Researcher: The target is a DUF4258 domain-containing protein: MTAARPTLTVDRVHYPKASGRYRMSKHAEQQMYARSLSGTEVRRGLRFGRVVFARGAAHFVLGRNEVDRYEAVRPGDNGLQLVVSALSDGTIVTLYRNREDLPRA

The starting minibinder is: MSKNESKKESEEDFEEYSDNLVVAIPFAKSMIKKGGSKGILEEIESMNSKLQELIKNYPEFAKKEPKKVAKLKRLLKELQ

The two are predicted to dock like this:
Amino acid sequence: MTAARPTLTVDRVHYPKASGRYRMSKHAEQQMYARSLSGTEVRRGLRFGRVVFARGAAHFVLGRNEVDRYEAVRPGDNGLQLVVSALSDGTIVTLYRNREDLPRA
Amino acid sequence: MSKNESKKESEEDFEEYSDNLVVAIPFAKSMIKKGGSKGILEEIESMNSKLQELIKNYPEFAKKEPKKVAKLKRLLKELQ
């Protein structure tokens, strides 16, 4: 019996930039385990992260500005980056932490 | 896990890793060009290593999708 891939469902009311059902790719799930990241941190990235579009993919970033702006974003979230295939019903391709300052706009 | 179940799971992995790389490589090229983080390169290297292992063990997966494999080879070359 093959285990189903994990999914993350987000609604439009609480997640202004991403919606629907996101599949957690096997690679992204392995990175969560390796880096001690949880679904809660991923949800914060999708909810509060700034979005950078490039070449048909979206990049959600939690940086210093987001930590300062949102009480719900914890200091430890600084540097979280998510690469997703779409803003609706996509796949979380990978994720990682980057502590360097990120481009603003 | 039987050999047939392992091959089916490996074929799913091949599709997922190849689809992930098709998304991630062009994105990484754009981010690096703009002075962004190098962390995405480590992710791409990891995913590609697993994809190459799958192709080595199951060459038929790549033969079913020759255009996708050729595209990935080109994208990886351009990233370097």
């Amino acid at each position: 019996m093959t285990a189903a891939r994990p999914t993350l469902t987000v609604d439009r009311v609480h997640y202004p930039k991403a919606s629907g059902r996101y599949r957690m790719s096997k690679h992204a799930e392995q990175q969560m385990y390796a880096r001690s990241l949880s679904g809660t941190e991923v949800r914060r990235g999708l909810r509060f992260g700034r979005v950078v579009f490039a070449r048909g993919a979206a990049h959600f970033v939690l940086g210093r500005n987001e930590v300062d702006r949102y009480e719900a974003v914890r200091p430890g979230d600084n540097g979280l980056q998510l690469v997703v295939s779409a803003l609706s019903d996509g796949t979380i391709v990978t994720l990682y932490r980057n502590r360097e300052d990120l481009p603003r706009a | 896990m039987s050999k047939n179940e392992s091959k089916k799971e490996s074929e799913e992995d091949f599709e997922e890793y190849s689809d992930n790389l098709v998304v991630a490589i062009p994105f990484a090229k754009s981010m690096i060009k703009k002075g962004g983080s190098k962390g995405i390169l480590e992710e791409i290297e990891s995913m590609n290593s697993k994809l190459q292992e799958l192709i080595k063990n199951y060459p038929e997966f790549a033969k079913k999708e020759p255009k996708k494999v050729a595209k990935l080879k080109r994208l990886l070359k351009e990233l370097q």

Modeller: All structures and binding effects here are model predictions, not experimental findings.

Researcher: The first swap is V23Y, in helix 1, where the binder's Val23 rests against target Ser85 and Val93. How would you characterise the predicted outcome?

Modeller: Impaired binding. The variant has no reliable placement on the target, perhaps because tyrosine is too bulky here. Val23 stays.

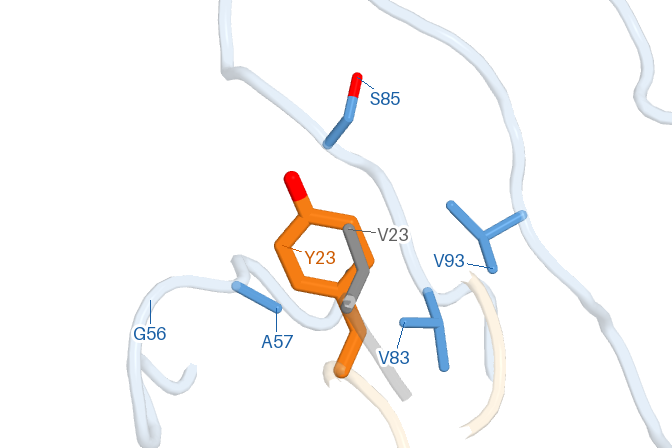
V23Y, with the old side chain gray, the new one orange, and target residues including Ser85 and Val93 blue. Only one of the repeated predictions is pictured each time, with dashes for its possible hydrogen bonds; some don't hold up in repeat predictions, and the text doesn't count them.

Researcher: F27S replaces a binder ring that touches target Ala54, Ala57, His59 and Val83. Is the prediction better, worse or a tie?

Modeller: Better, by a wide margin. Ser27 hydrogen-bonds to the target's His59 and Ala54 backbone, suggesting that this spot prefers a small polar group to a large ring. F27S enters the working design.

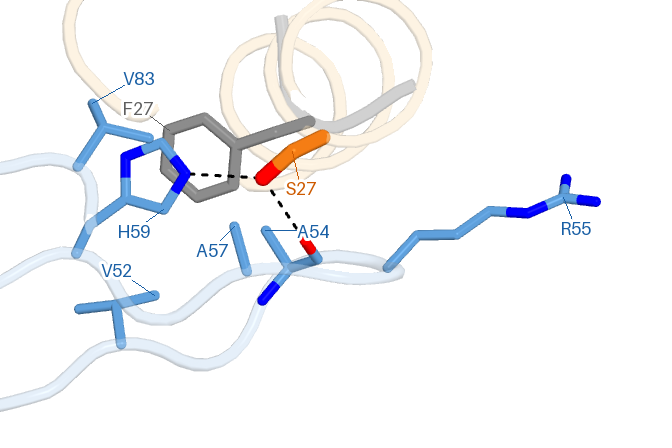
F27S beside target Ala54, Ala57, His59 and Val83.

Researcher: The binder's Leu51, in helix 2, has no lasting target contact. Is binding predicted to improve with L51F?

Modeller: Yes, it improves. Phe51 has no lasting contact either, but binder Val23, Glu43 and Met47 gain contacts with target Ser85, Gln31 and Val93, respectively. The ring may act indirectly by adjusting how the helices sit. The swap is kept.

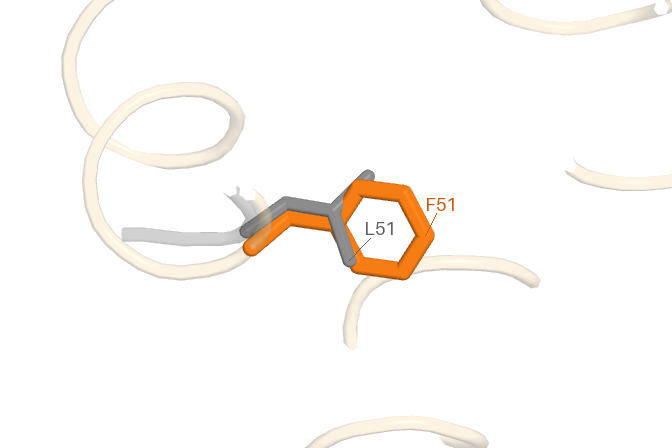
L51F, with no target residue close enough to draw.

Researcher: What's the likely effect of M31L, where the binder's Met31 lies against target Val52, Ala54 and His59?

Modeller: A predicted loss in binding. Leucine keeps target Val52 and His59 but misses Ala54, so the longer, more flexible methionine may fit better. Met31 stays.

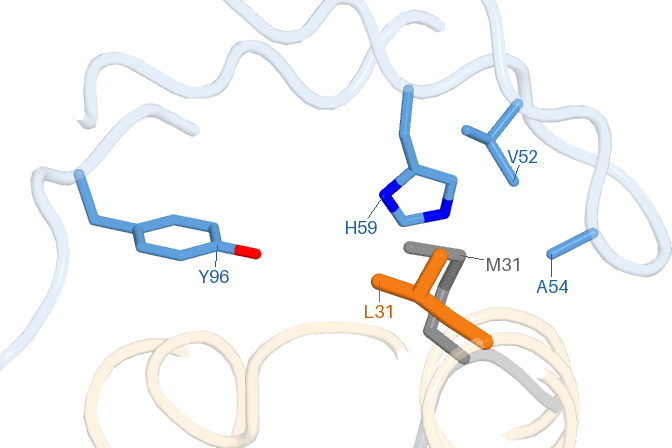
M31L beside target Val52, Ala54 and His59.

Researcher: The binder's Glu16, in helix 1, forms salt bridges with target Arg5 and Arg23, touches Ser25 and hydrogen-bonds to the Lys26 backbone. How would you characterise E16G?

Modeller: Severely impaired binding is predicted, with no dependable bound arrangement. Glycine removes the side chain behind those contacts and may also loosen the helix.

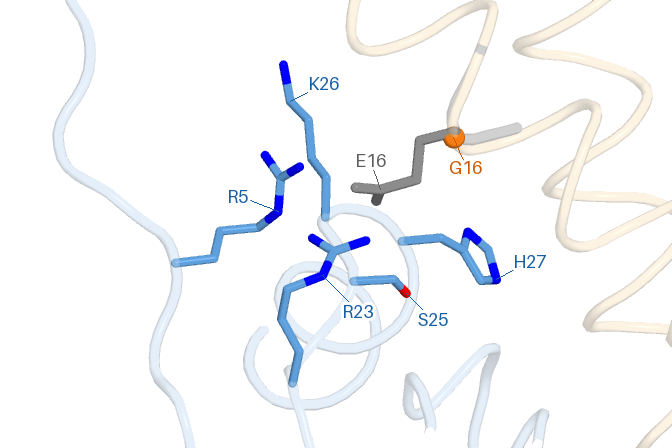
E16G laid onto the earlier pose, near target Arg5, Arg23 and Lys26.

Researcher: S27D changes the binder serine that hydrogen-bonds to target His59 and the Ala54 backbone. Better, worse or a tie?

Modeller: Far worse, as modelled. Aspartate still bonds to target His59 but loses the Ala54 backbone bond. Serine's hydroxyl can donate a hydrogen bond and a charged carboxylate cannot, which may explain the difference. Ser27 stays.

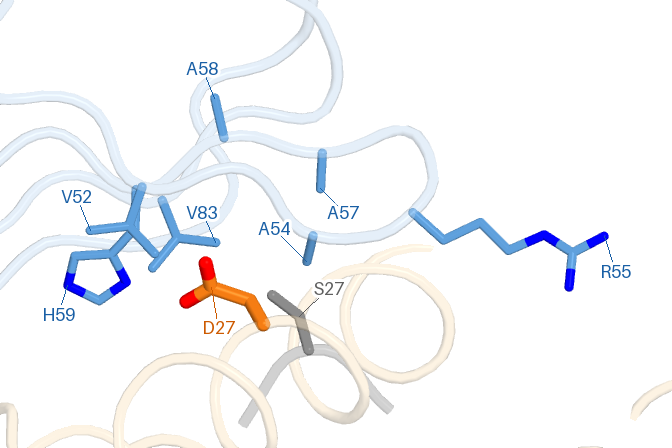
S27D beside target Ala54 and His59.

Researcher: In helix 2, the binder's Glu43 hydrogen-bonds to target His27, Gln31 and Thr94, touches Tyr96 and forms a salt bridge with Arg35. Does E43D bind better?

Modeller: No, predicted binding is much worse. Aspartate keeps target His27 and Thr94 but loses Gln31, Arg35 and Tyr96. The charge is unchanged, so the shorter reach is probably responsible.

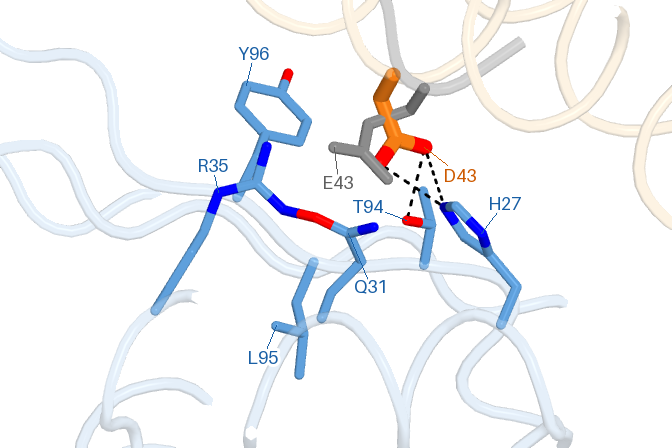
E43D among target His27, Gln31, Arg35 and Thr94.

Researcher: The binder's Asp13, in helix 1, makes a salt bridge with target Lys26. What's the likely effect of D13R?

Modeller: A large predicted loss. Arginine finds no steady partner, and its positive charge probably repels the lysine that aspartate attracts. Asp13 stays.

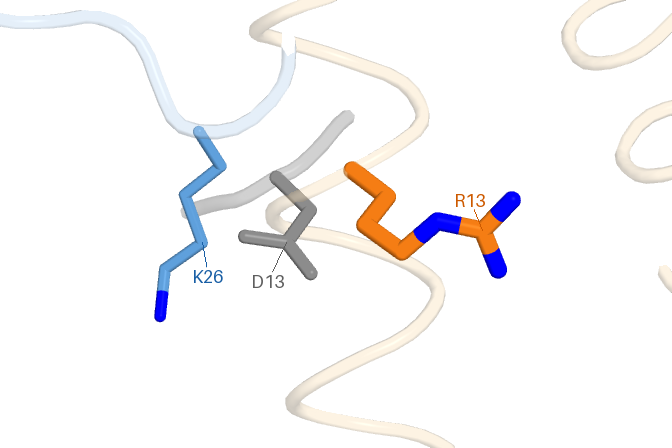
D13R beside target Lys26.

Researcher: E5L alters a binder glutamate early in helix 1 with no persistent target contact. How would you characterise it?

Modeller: Impaired binding, in the prediction. Leucine only grazes target Lys26. The contacts explain little, though losing negative charge near that lysine may matter.

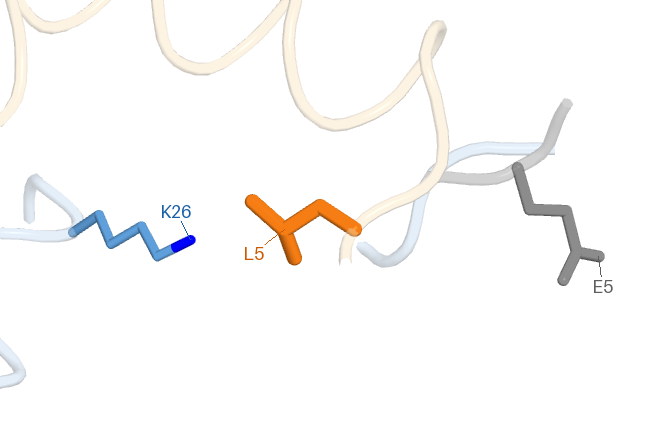
E5L near target Lys26, with the old binder laid onto the new pose.

Researcher: E16K reverses the charge of the binder glutamate paired with target Arg5 and Arg23. Better, worse or a tie?

Modeller: Far worse in predicted binding, and no convincing complex emerges. A lysine facing those arginines would plausibly turn attraction into repulsion.

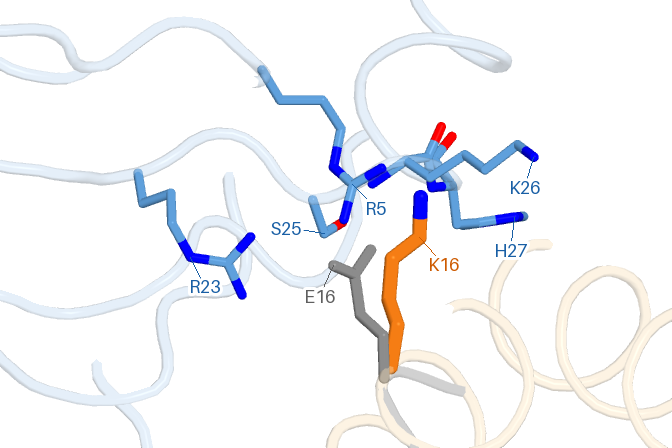
E16K laid onto the earlier pose, near target Arg5, Arg23 and Lys26.

Researcher: E16V replaces that same arginine-paired glutamate with a small hydrophobic residue. Does it bind better?

Modeller: No, it is predicted to be much worse. The binder docks differently, with Val16 against target Phe48 and Tyr70. Glycine, lysine and valine all lack the carboxylate, which seems to anchor the working design's pose. Glu16 stays.

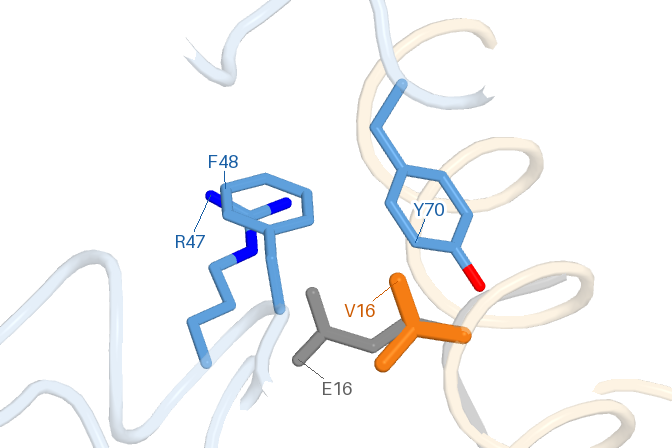
E16V near target Phe48 and Tyr70, with the old binder laid onto the new pose.

Researcher: The next step is N20L/K34R/I40L. The binder's Asn20 touches target Val93, its Lys34 hydrogen-bonds to the target's Phe53 backbone, and its Ile40 meets target Val83 and Tyr96. What's the likely effect?

Modeller: A predicted gain in binding. Leu20 spreads across target Ser25, His27 and Val93, while Arg34 keeps the backbone bond. Leu40 stays against target Val83 and hydrogen-bonds through its own backbone to target Tyr96. Broader packing by Leu20 may help, but no swap is tested alone, so none can take the credit. All three join the working design.

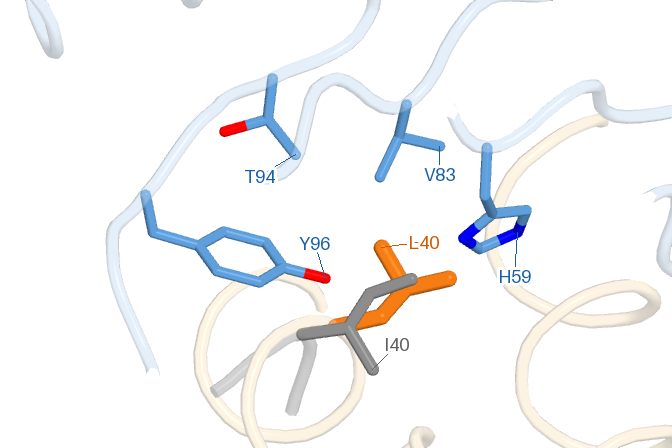
I40L beside target His59, Val83, Thr94 and Tyr96.

Researcher: The binder's Met47, in helix 2, leans on target His27. How would you characterise M47F?

Modeller: Impaired binding is expected, even though phenylalanine touches both His27 and Val93 on the target. The contacts don't explain the loss; a rigid ring may simply fit less comfortably.

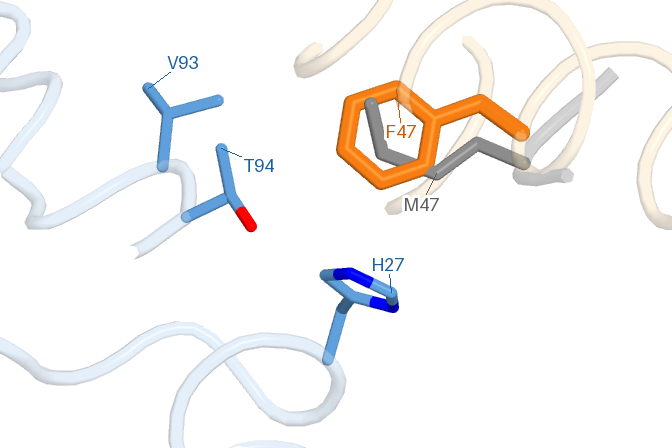
M47F beside target His27 and Val93.

Researcher: K63E changes a lysine in the binder's helix 3 that has no regular target contact. Better, worse or a tie?

Modeller: A predicted tie. Glutamate makes no regular contact either, so this position is probably too remote for its charge to matter. The working design keeps Lys63.

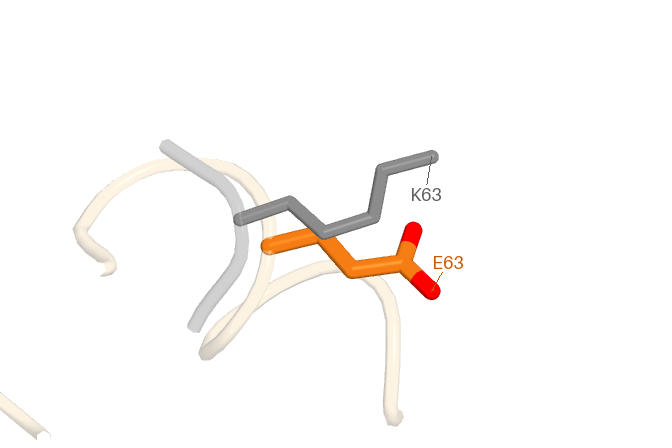
K63E, with no target residue near enough to draw.

Researcher: The binder's Tyr17, in helix 1, sits against target His27. Does Y17A bind better?

Modeller: No, modelled binding is worse. Alanine loses that contact, and new contacts elsewhere, with target Arg104 and Tyr96, apparently don't make up for the missing ring. Tyr17 stays.

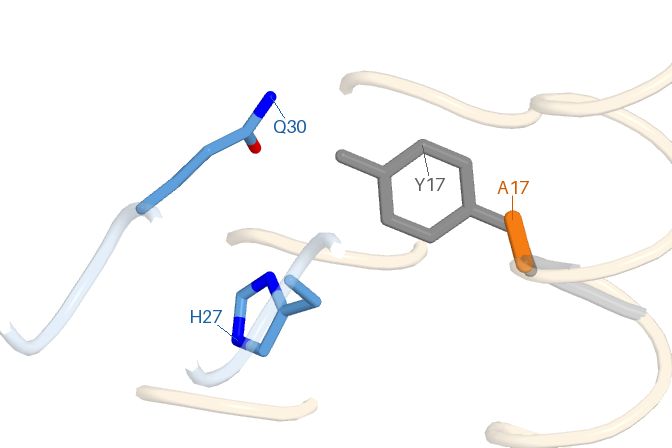
Y17A beside target His27 and Gln30.

Researcher: The binder's Ser30 just brushes target Ala54 and Arg55. What's the likely effect of S30E?

Modeller: A predicted loss. Glutamate packs against both but forms no salt bridge, while binder Gly36 and Ser37 lose their backbone bonds to target Asp101. The longer side chain may shift the binder unfavorably.

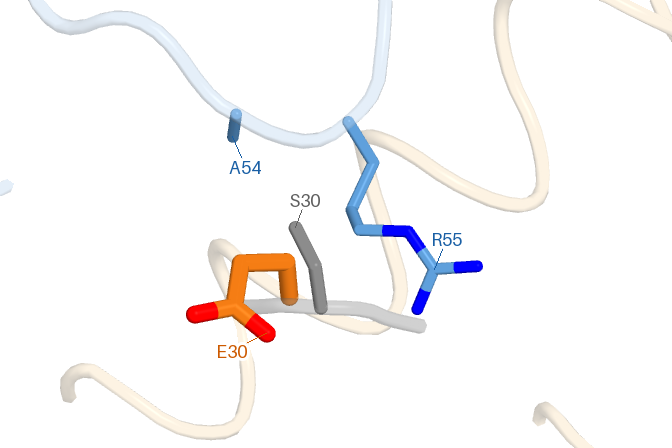
S30E beside target Ala54 and Arg55.

Researcher: M47H replaces the binder methionine lying against target His27. How would you characterise this step?

Modeller: Greatly impaired binding is predicted, with no trustworthy pose. Both rings tried here do worse than methionine, suggesting that flexibility matters, and histidine's polarity may add to the cost. Met47 stays.

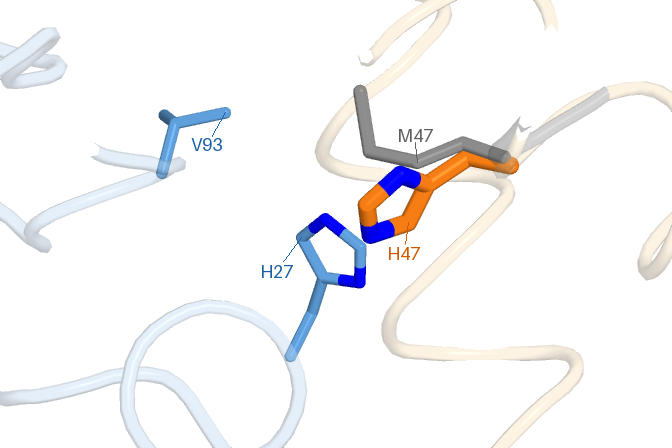
M47H laid onto the earlier pose, near target His27 and Val93.

Researcher: In E12M/E43R/K50A, binder Glu12 and Lys50 start out only skimming target Met1 and His27, respectively, while binder Glu43 engages target His27, Arg35, Thr94 and Tyr96. Better, worse or a tie?

Modeller: Far worse by prediction, with no reliable docking. An arginine facing target Arg35 is a plausible cause, given the sensitivity seen with E43D, but the three swaps cannot be separated. None is kept.

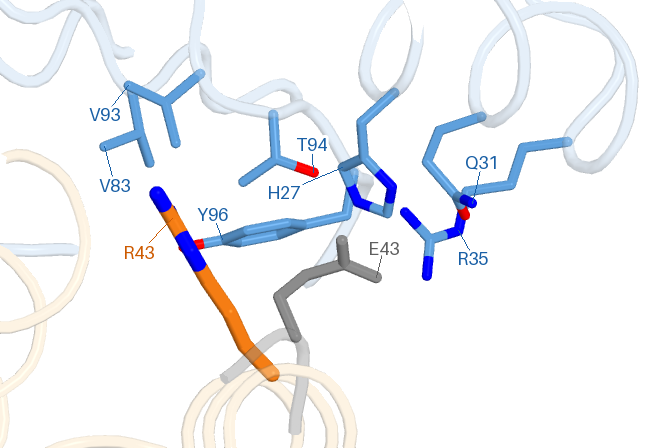
E43R laid onto the earlier pose, near target His27, Arg35, Thr94 and Tyr96.

Researcher: Which design comes out best overall?

Modeller: The one carrying N20L/F27S/K34R/I40L/L51F. It has a confidently modelled interface and is predicted to bind far better than the start: MSKNESKKESEEDFEEYSDLLVVAIPSAKSMIKRGGSKGLLEEIESMNSKFQELIKNYPEFAKKEPKKVAKLKRLLKELQ

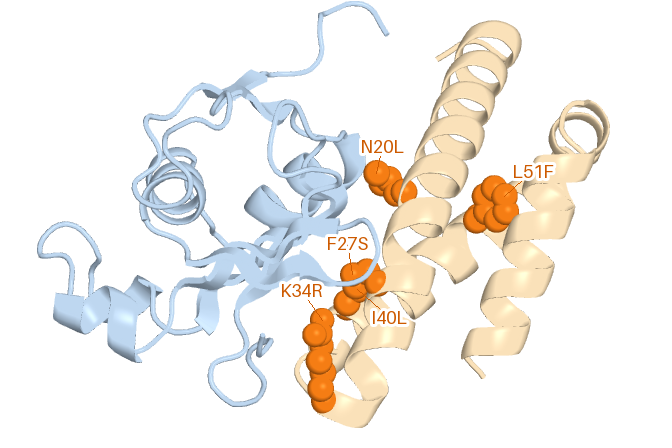
The whole final complex, with the target pale blue, the binder pale orange and side chains that differ from the start as orange spheres.

Researcher: What does this target want from a binder?

Modeller: The predictions favor acidic side chains facing its basic patches. Binder Glu9 and Asp13 pair with target Lys26, and binder Glu16 bonds to the target's Lys26 and His27 backbone in the final design. Binder position 43 appears to need glutamate's full length to reach target Arg35. At binder position 27, a small hydroxyl suits target Ala54 and His59.

Around these polar anchors, the predictions favor binder Tyr17 and a flexible Met47 against target His27, a compact Val23 against target Ser85 and Val93, and binder Met31 against target Ala54 and His59. The binder's Leu20, Arg34 and Leu40 are supported as a set, and its Phe51 seems to help indirectly.

On the binder, the predictions argue against losing the acids at 5, 13 or 16, shortening 17 or 43, placing rings at 23, 27 or 47, adding acids at 27 or 30, and using leucine at 31.